# Changes to a nanobody modelled against an acyl carrier protein

The target is an acyl carrier protein from Paracoccaceae, a member of the family that holds growing acyl chains during fatty acid synthesis.

Target sequence: MPEVEHTLRNLTAKILSVESDRISREASFAEGLGIDSLDSVELQMAYEEAFEIEITDSDAGRLVTFGQAVDHVRSLLAAQGPSSPEGEERTAA

The site is mostly helical, with nonpolar side chains lying among charged and polar ones. The binder is a 115-residue nanobody.

Starting design: QVQLQESGGGLVQAGGSLRLSCAASGSIVSKAVSTWYRQAPGKQREWVATMYIGGLTLYASSVEGRFTLSRDNAKNTVYLQMNSLKPEDTAVYYCNLLVGLDSYWGQGTQVTVSS

A model of the two together, with the target as the first chain:
Amino acid sequence: MPEVEHTLRNLTAKILSVESDRISREASFAEGLGIDSLDSVELQMAYEEAFEIEITDSDAGRLVTFGQAVDHVRSLLAAQGPSSPEGEERTAA
Amino acid sequence: QVQLQESGGGLVQAGGSLRLSCAASGSIVSKAVSTWYRQAPGKQREWVATMYIGGLTLYASSVEGRFTLSRDNAKNTVYLQMNSLKPEDTAVYYCNLLVGLDSYWGQGTQVTVSS
């Protein structure tokens, strides 16, 4: 499995003070992990600092599950270089 | 191509110390999420510790207080200082550097702690 997901899971477990085995890709932040709006701001800031990325408030609002957060972080990391060359209308350099 | 070389393993008495090194061939350590894993015979690979790009370090509960991560960006090297070693720490230790989506692994270094 990708190292992004694993390191993000351990960070999430630390910030939320939950066992990492509770944090499946399907785990919802609000319902499954029980976070409130202050927790979500803390988590967003922790992700940004840990990986040196920027997560807009609009995007953060769409991240309902841990798996969605993993996929978003991966997409932000990919944007520092070429995105997938297939299935996209973007020009490769 | 980036290459990682772990070193510093060996045989040590319980209560002793070792410092593992993970040296990278390119200038990537300052931009990496650095993680140590270990694997004992017949067991699944276990997370040990992570240093994130911003400097936060996290440790598995089994090693917290005894192990310390550090890095030297000028030498392109990550270190794992292991103190108060126990027989349960016996394993092959692996270094992983994650730079963006690129993941680099070393070959592992054996640590054996005798009672």

At the outset, the binder's CDR2 loop meets the target's Thr7, Leu11 and Ala50 to Glu52, while CDR3 reaches Glu3, Val4, Arg74, Leu77 and Ala78. Numbering is sequential along each chain and follows no antibody scheme. All structures and binding effects here are computed, and only experiments could confirm them.

## 1. L56I

L56I leaves predicted binding essentially unchanged. In CDR2, Leu56 only grazes the target's Leu11, whereas isoleucine rests against both Leu11 and Glu49. The added contact brings no evident gain, and leucine stays.

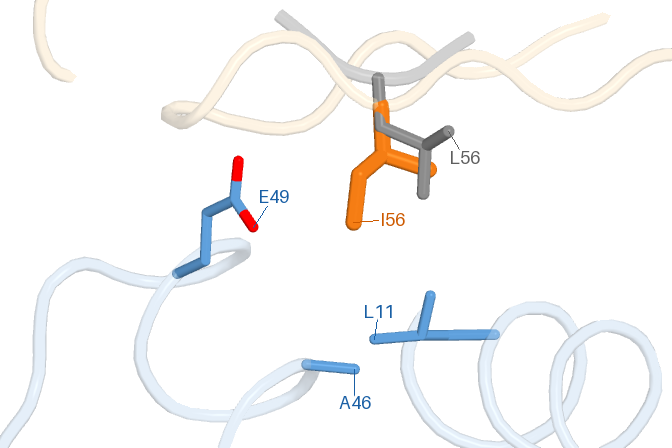
L56I near the target's Leu11, Ala46 and Glu49, with the old side chain gray, the new one orange and target residues blue. In every panel, a dashed line is a polar contact in that particular model; a bond that most other predictions lack is treated as absent in the text.

## 2. S27G + I53L

Predicted binding is stronger with S27G + I53L, and both changes are kept. CDR1 position 27 has no lasting target contact either way. In CDR2, Leu53 retains isoleucine's backbone hydrogen bond to the target's Ala50 and its packing against Phe51 and Glu52, while the binder's Leu58 loses touch with the target's Asn10. These contacts do not explain the gain.

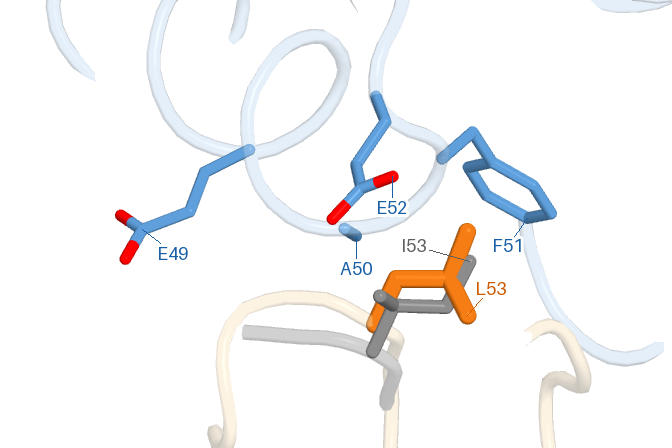
I53L beside the target's Glu49, Ala50, Phe51 and Glu52.

## 3. N96L + S103R

N96L + S103R is predicted to diminish binding sharply. In the best design so far, these CDR3 residues face the target's Glu3: Asn96 brushes it, and Ser103 hydrogen-bonds to it and touches Met1. The candidate cannot be placed reliably. Arginine complements glutamate in charge but may be too bulky here, although Leu96 could equally be responsible.

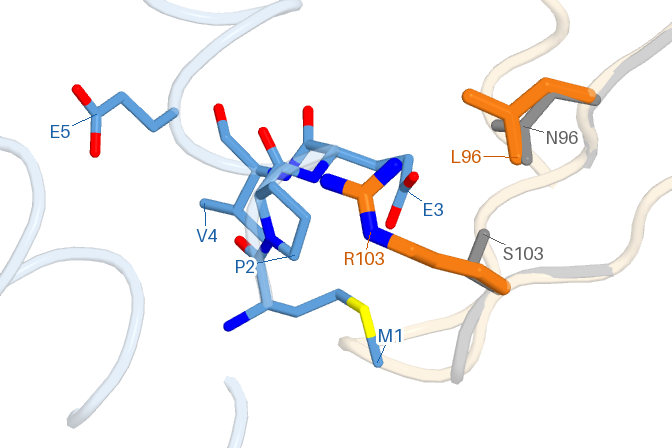
N96L + S103R laid onto the earlier pose, near the target's Met1 to Glu5.

## 4. Y52M + L98M

Y52M + L98M scores far below the best design so far. Tyr52 in CDR2 hydrogen-bonds to the backbone of the target's Thr7 and Leu11 and packs against both, along with Ala50 and Phe51. Methionine gives up the bonds and the Phe51 contact, and the binder's Val33 leaves Thr7. Met98 in CDR3 keeps the target's Glu3 and Val4 and adds Phe51, so the lost tyrosine seems the likelier cause.

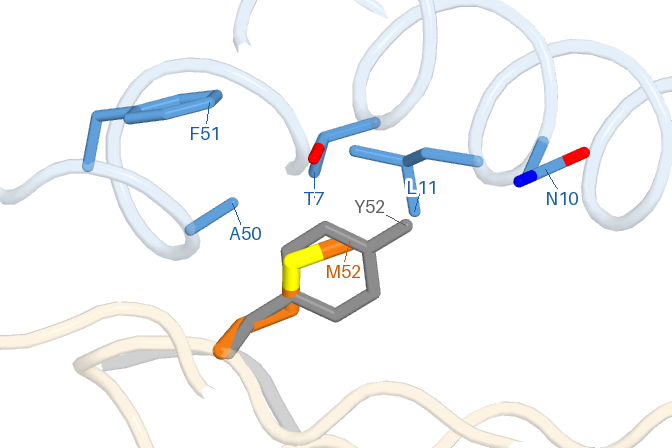
Y52M with the target's Thr7, Asn10, Leu11, Ala50 and Phe51.

## 5. K31R + G54N

K31R + G54N is predicted to boost binding and becomes the best design so far. In CDR1, Lys31 skims the target's Ser83, whereas arginine lies against Pro85. In CDR2, Asn54 exchanges glycine's backbone hydrogen bond to the target's Glu49 for packing on that residue. Either new contact could contribute.

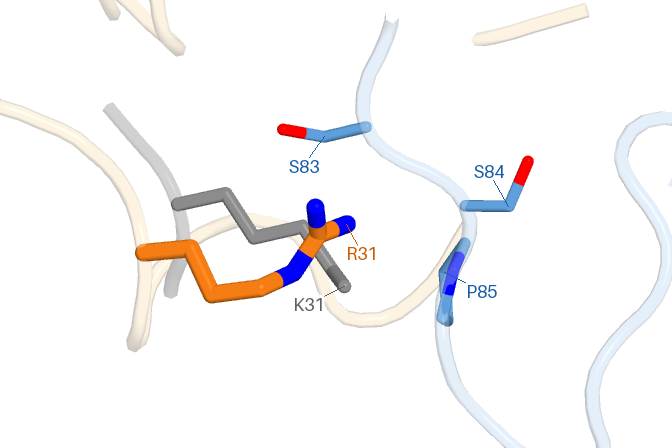
K31R near the target's Ser83, Ser84 and Pro85.

## 6. L53S + N54Q

With L53S + N54Q, the nanobody is much less likely to bind, by the model, and its position becomes uncertain. Leu53 had covered the target's Ala50, Phe51 and Glu52, with Asn54 against Glu49. Small, polar serine probably cannot replace that nonpolar surface, though the longer glutamine may also fit poorly.

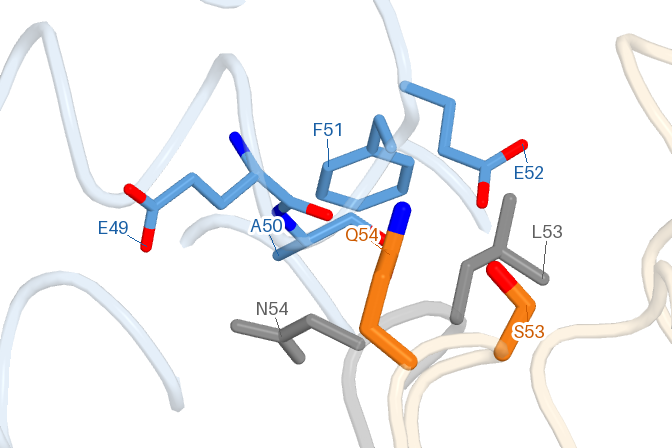
L53S + N54Q laid onto the earlier pose, beside the target's Glu49 to Glu52.

## 7. Y52H

Predicted binding is far weaker with Y52H, and no dependable pose emerges. This lone change isolates the importance of the binder's Tyr52. Histidine is aromatic and can hydrogen-bond, but it is shorter and more polar. It may be unable to reach the target's Thr7 and Leu11 backbone while covering Ala50 and Phe51.

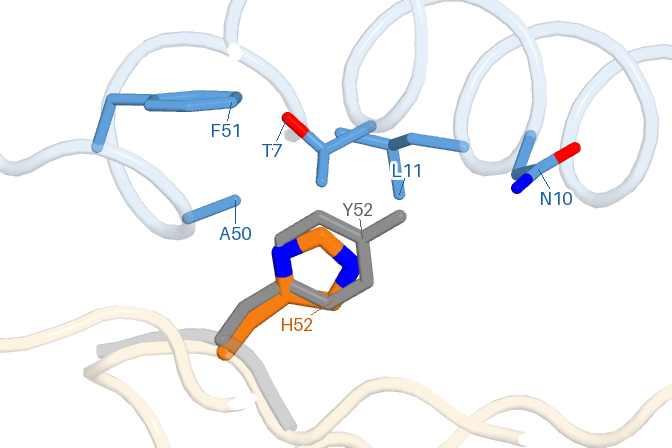
Y52H laid onto the earlier pose, among the target's Thr7, Asn10, Leu11, Ala50 and Phe51.

## 8. L53R

L53R is predicted to diminish binding greatly. Leucine's backbone bond to the target's Ala50 and its packing on Ala50 to Glu52 disappear, and arginine finds no stable partner. The nanobody shifts, and its Arg31 leaves the target's Pro85. Despite the nearby glutamates, this position appears to favor a compact nonpolar side chain over a positive charge.

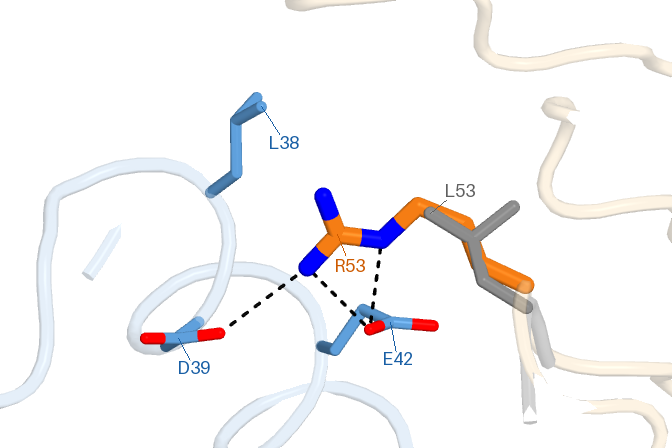
L53R with the old binder laid onto the new pose, showing the target's Leu38, Asp39 and Glu42.

## 9. N54F + D102N

N54F + D102N scores well below the best design so far and yields no trustworthy pose. A large ring replaces Asn54 beside the target's Glu49, and CDR3 loses the charge of Asp102, which only skirts the target's Pro82. Phenylalanine may suit the acidic surface poorly, but the two effects cannot be separated.

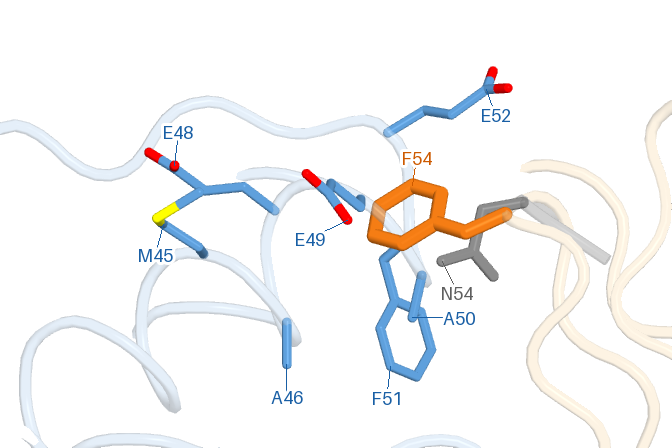
N54F laid onto the earlier pose, near the target's Met45, Ala46 and Glu48 to Glu52.

## 10. N54G + S103A

N54G + S103A makes predicted binding much weaker. Glycine trades packing on the target's Glu49 for the earlier backbone bond. Ala103 touches the target's Glu3 but lacks serine's hydrogen-bonding hydroxyl, and the binder's Trp105 bonds to Glu3 instead. The binder's Tyr52 also loses the target's Phe51, which may matter more than either local exchange.

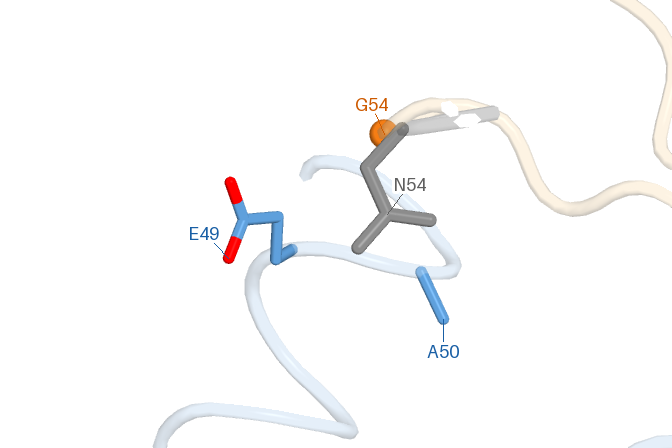
N54G beside the target's Glu49 and Ala50.

## 11. L53F + L56N

By the model, L53F + L56N is far less likely to bind. Phe53 keeps the backbone bond to the target's Ala50 and the packing on Phe51 and Glu52, but no longer packs on Ala50. Asn56 loses leucine's faint contact with the target's Leu11, and the pose moves. The ring's bulk or the added polarity at 56 could underlie the drop.

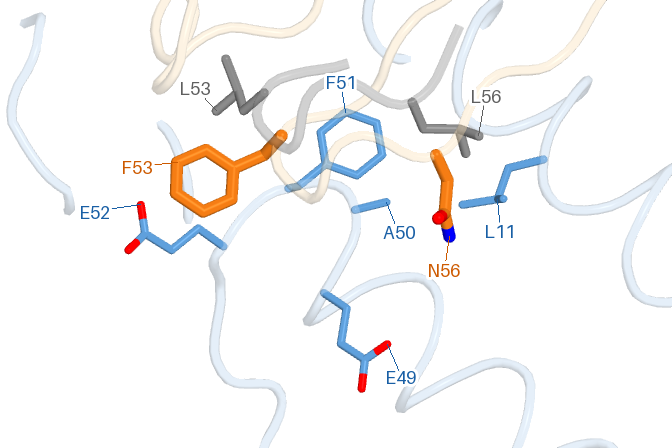
L53F + L56N with the target's Leu11 and Glu49 to Glu52.

## 12. N54T + S103D

N54T + S103D is predicted to diminish binding substantially. Thr54 still packs on the target's Glu49. Asp103 hydrogen-bonds to the target's Met1 backbone instead of Glu3, yet remains against Glu3, where like charges may repel. The binder's Tyr37 and Asn96 gain contacts with Glu3, but its Arg31 and Tyr52 lose the target's Pro85 and Phe51, respectively.

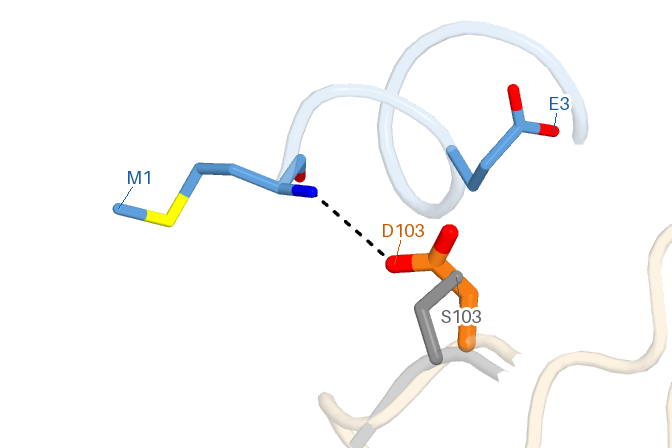
S103D near the target's Met1 and Glu3.

## 13. G26A + S103T

G26A + S103T scores level with the best design so far and is not kept. Neither residue at CDR1 position 26 engages the target consistently. Thr103 only grazes the target's Glu3, without serine's hydrogen bond, and the binder's Trp105 stops packing there. That bond therefore seems dispensable, at least with a small, neutral, polar replacement.

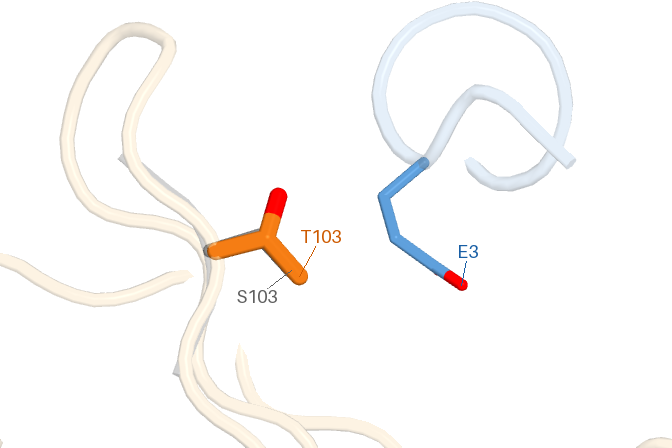
S103T beside the target's Glu3.

## 14. Y52Q + S103N

Predicted binding is much weaker for Y52Q + S103N, which has no convincing pose. Glutamine can hydrogen-bond but lacks the ring that Tyr52 sets among the target's Thr7, Leu11, Ala50 and Phe51. This fits the other replacements of Tyr52, although exchanging Ser103, a partner of the target's Glu3, for asparagine may contribute.

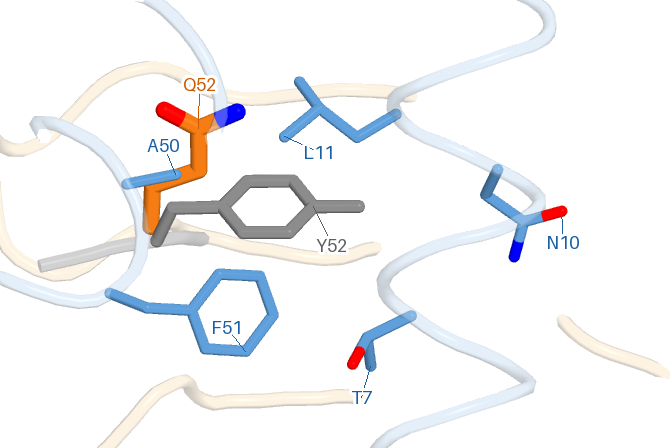
Y52Q laid onto the earlier pose, among the target's Thr7, Asn10, Leu11, Ala50 and Phe51.

## 15. L58I

L58I is predicted to boost binding and is carried forward. In CDR2, Leu58 packs only on the target's Lys14, while isoleucine also restores contact with Asn10. The binder's Ser103 gains packing on the target's Glu3 as well. Branching closer to the backbone may fit this helix face better.

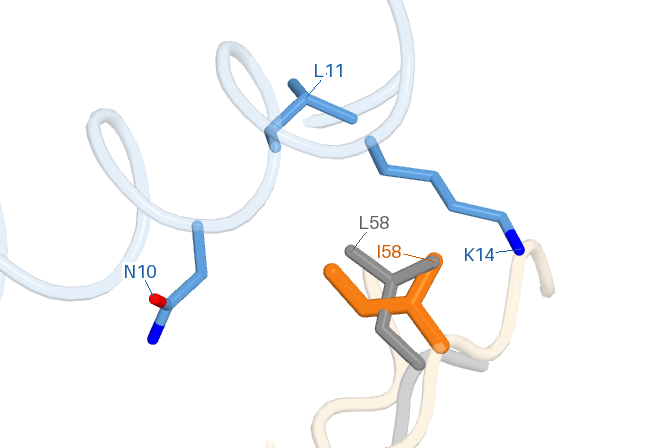
L58I with the target's Asn10, Leu11 and Lys14.

## 16. I58A + S103R

I58A + S103R scores far below the best design so far, and its placement is unresolved. Alanine removes most of the side chain that lay on the target's Asn10 and Lys14, while arginine replaces the small serine bonded to the target's Glu3. Both candidates with Arg103 fare poorly, but neither tests it alone.

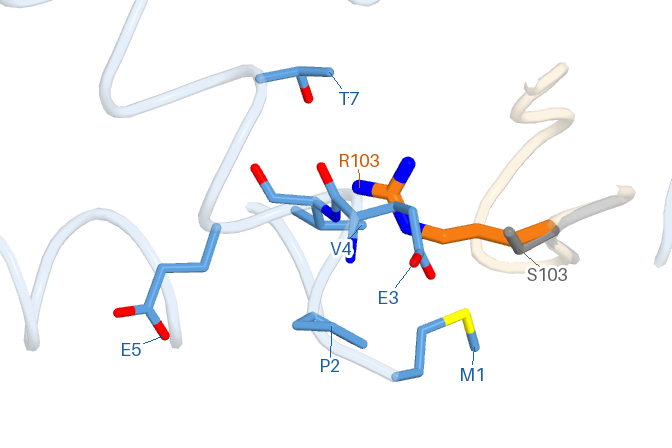
S103R laid onto the earlier pose, near the target's Met1 to Glu5 and Thr7.

## The best design and what the target favors

The best design overall is candidate 15, carrying S27G + K31R + I53L + G54N + L58I. Its predicted binding is far stronger than that of the starting design, and its interface is modelled with confidence.

Final sequence: QVQLQESGGGLVQAGGSLRLSCAASGGIVSRAVSTWYRQAPGKQREWVATMYLNGLTIYASSVEGRFTLSRDNAKNTVYLQMNSLKPEDTAVYYCNLLVGLDSYWGQGTQVTVSS

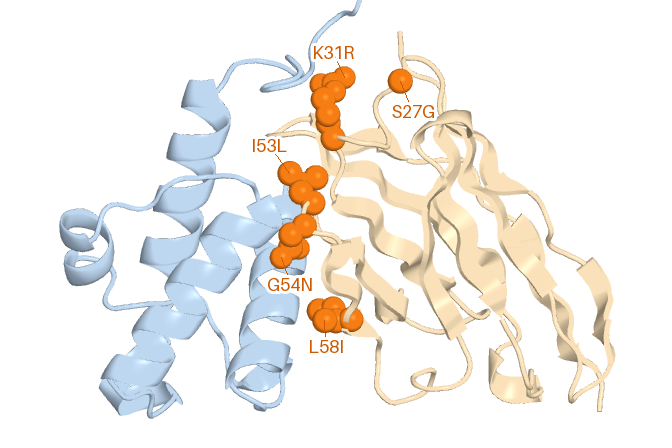
The final complex, with the target pale blue, the binder pale orange and side chains that differ from the start as orange spheres.

The predictions favor an interface centered on the binder's CDR2. Position 52 prefers tyrosine, which combines ring packing with hydrogen bonds to the target's Thr7 and Leu11 backbone. Position 53 suits a medium aliphatic residue such as leucine against the target's Ala50 to Glu52, and position 58 suits isoleucine against Asn10 and Lys14. Asparagine at 54, beside the target's Glu49, is also favored, though only tested alongside other changes.

In CDR3, a small, neutral serine or threonine suits position 103 near the target's Glu3. The binder's Val33, Trp47, Leu98, Leu101 and Trp105 supply further packing, but none is varied alone.

The predictions argue most directly against histidine at 52 and arginine at 53. Paired changes also caution against other replacements of Tyr52, serine or phenylalanine at 53, alanine at 58 and either charge at 103. Added contacts alone do not ensure stronger predicted binding.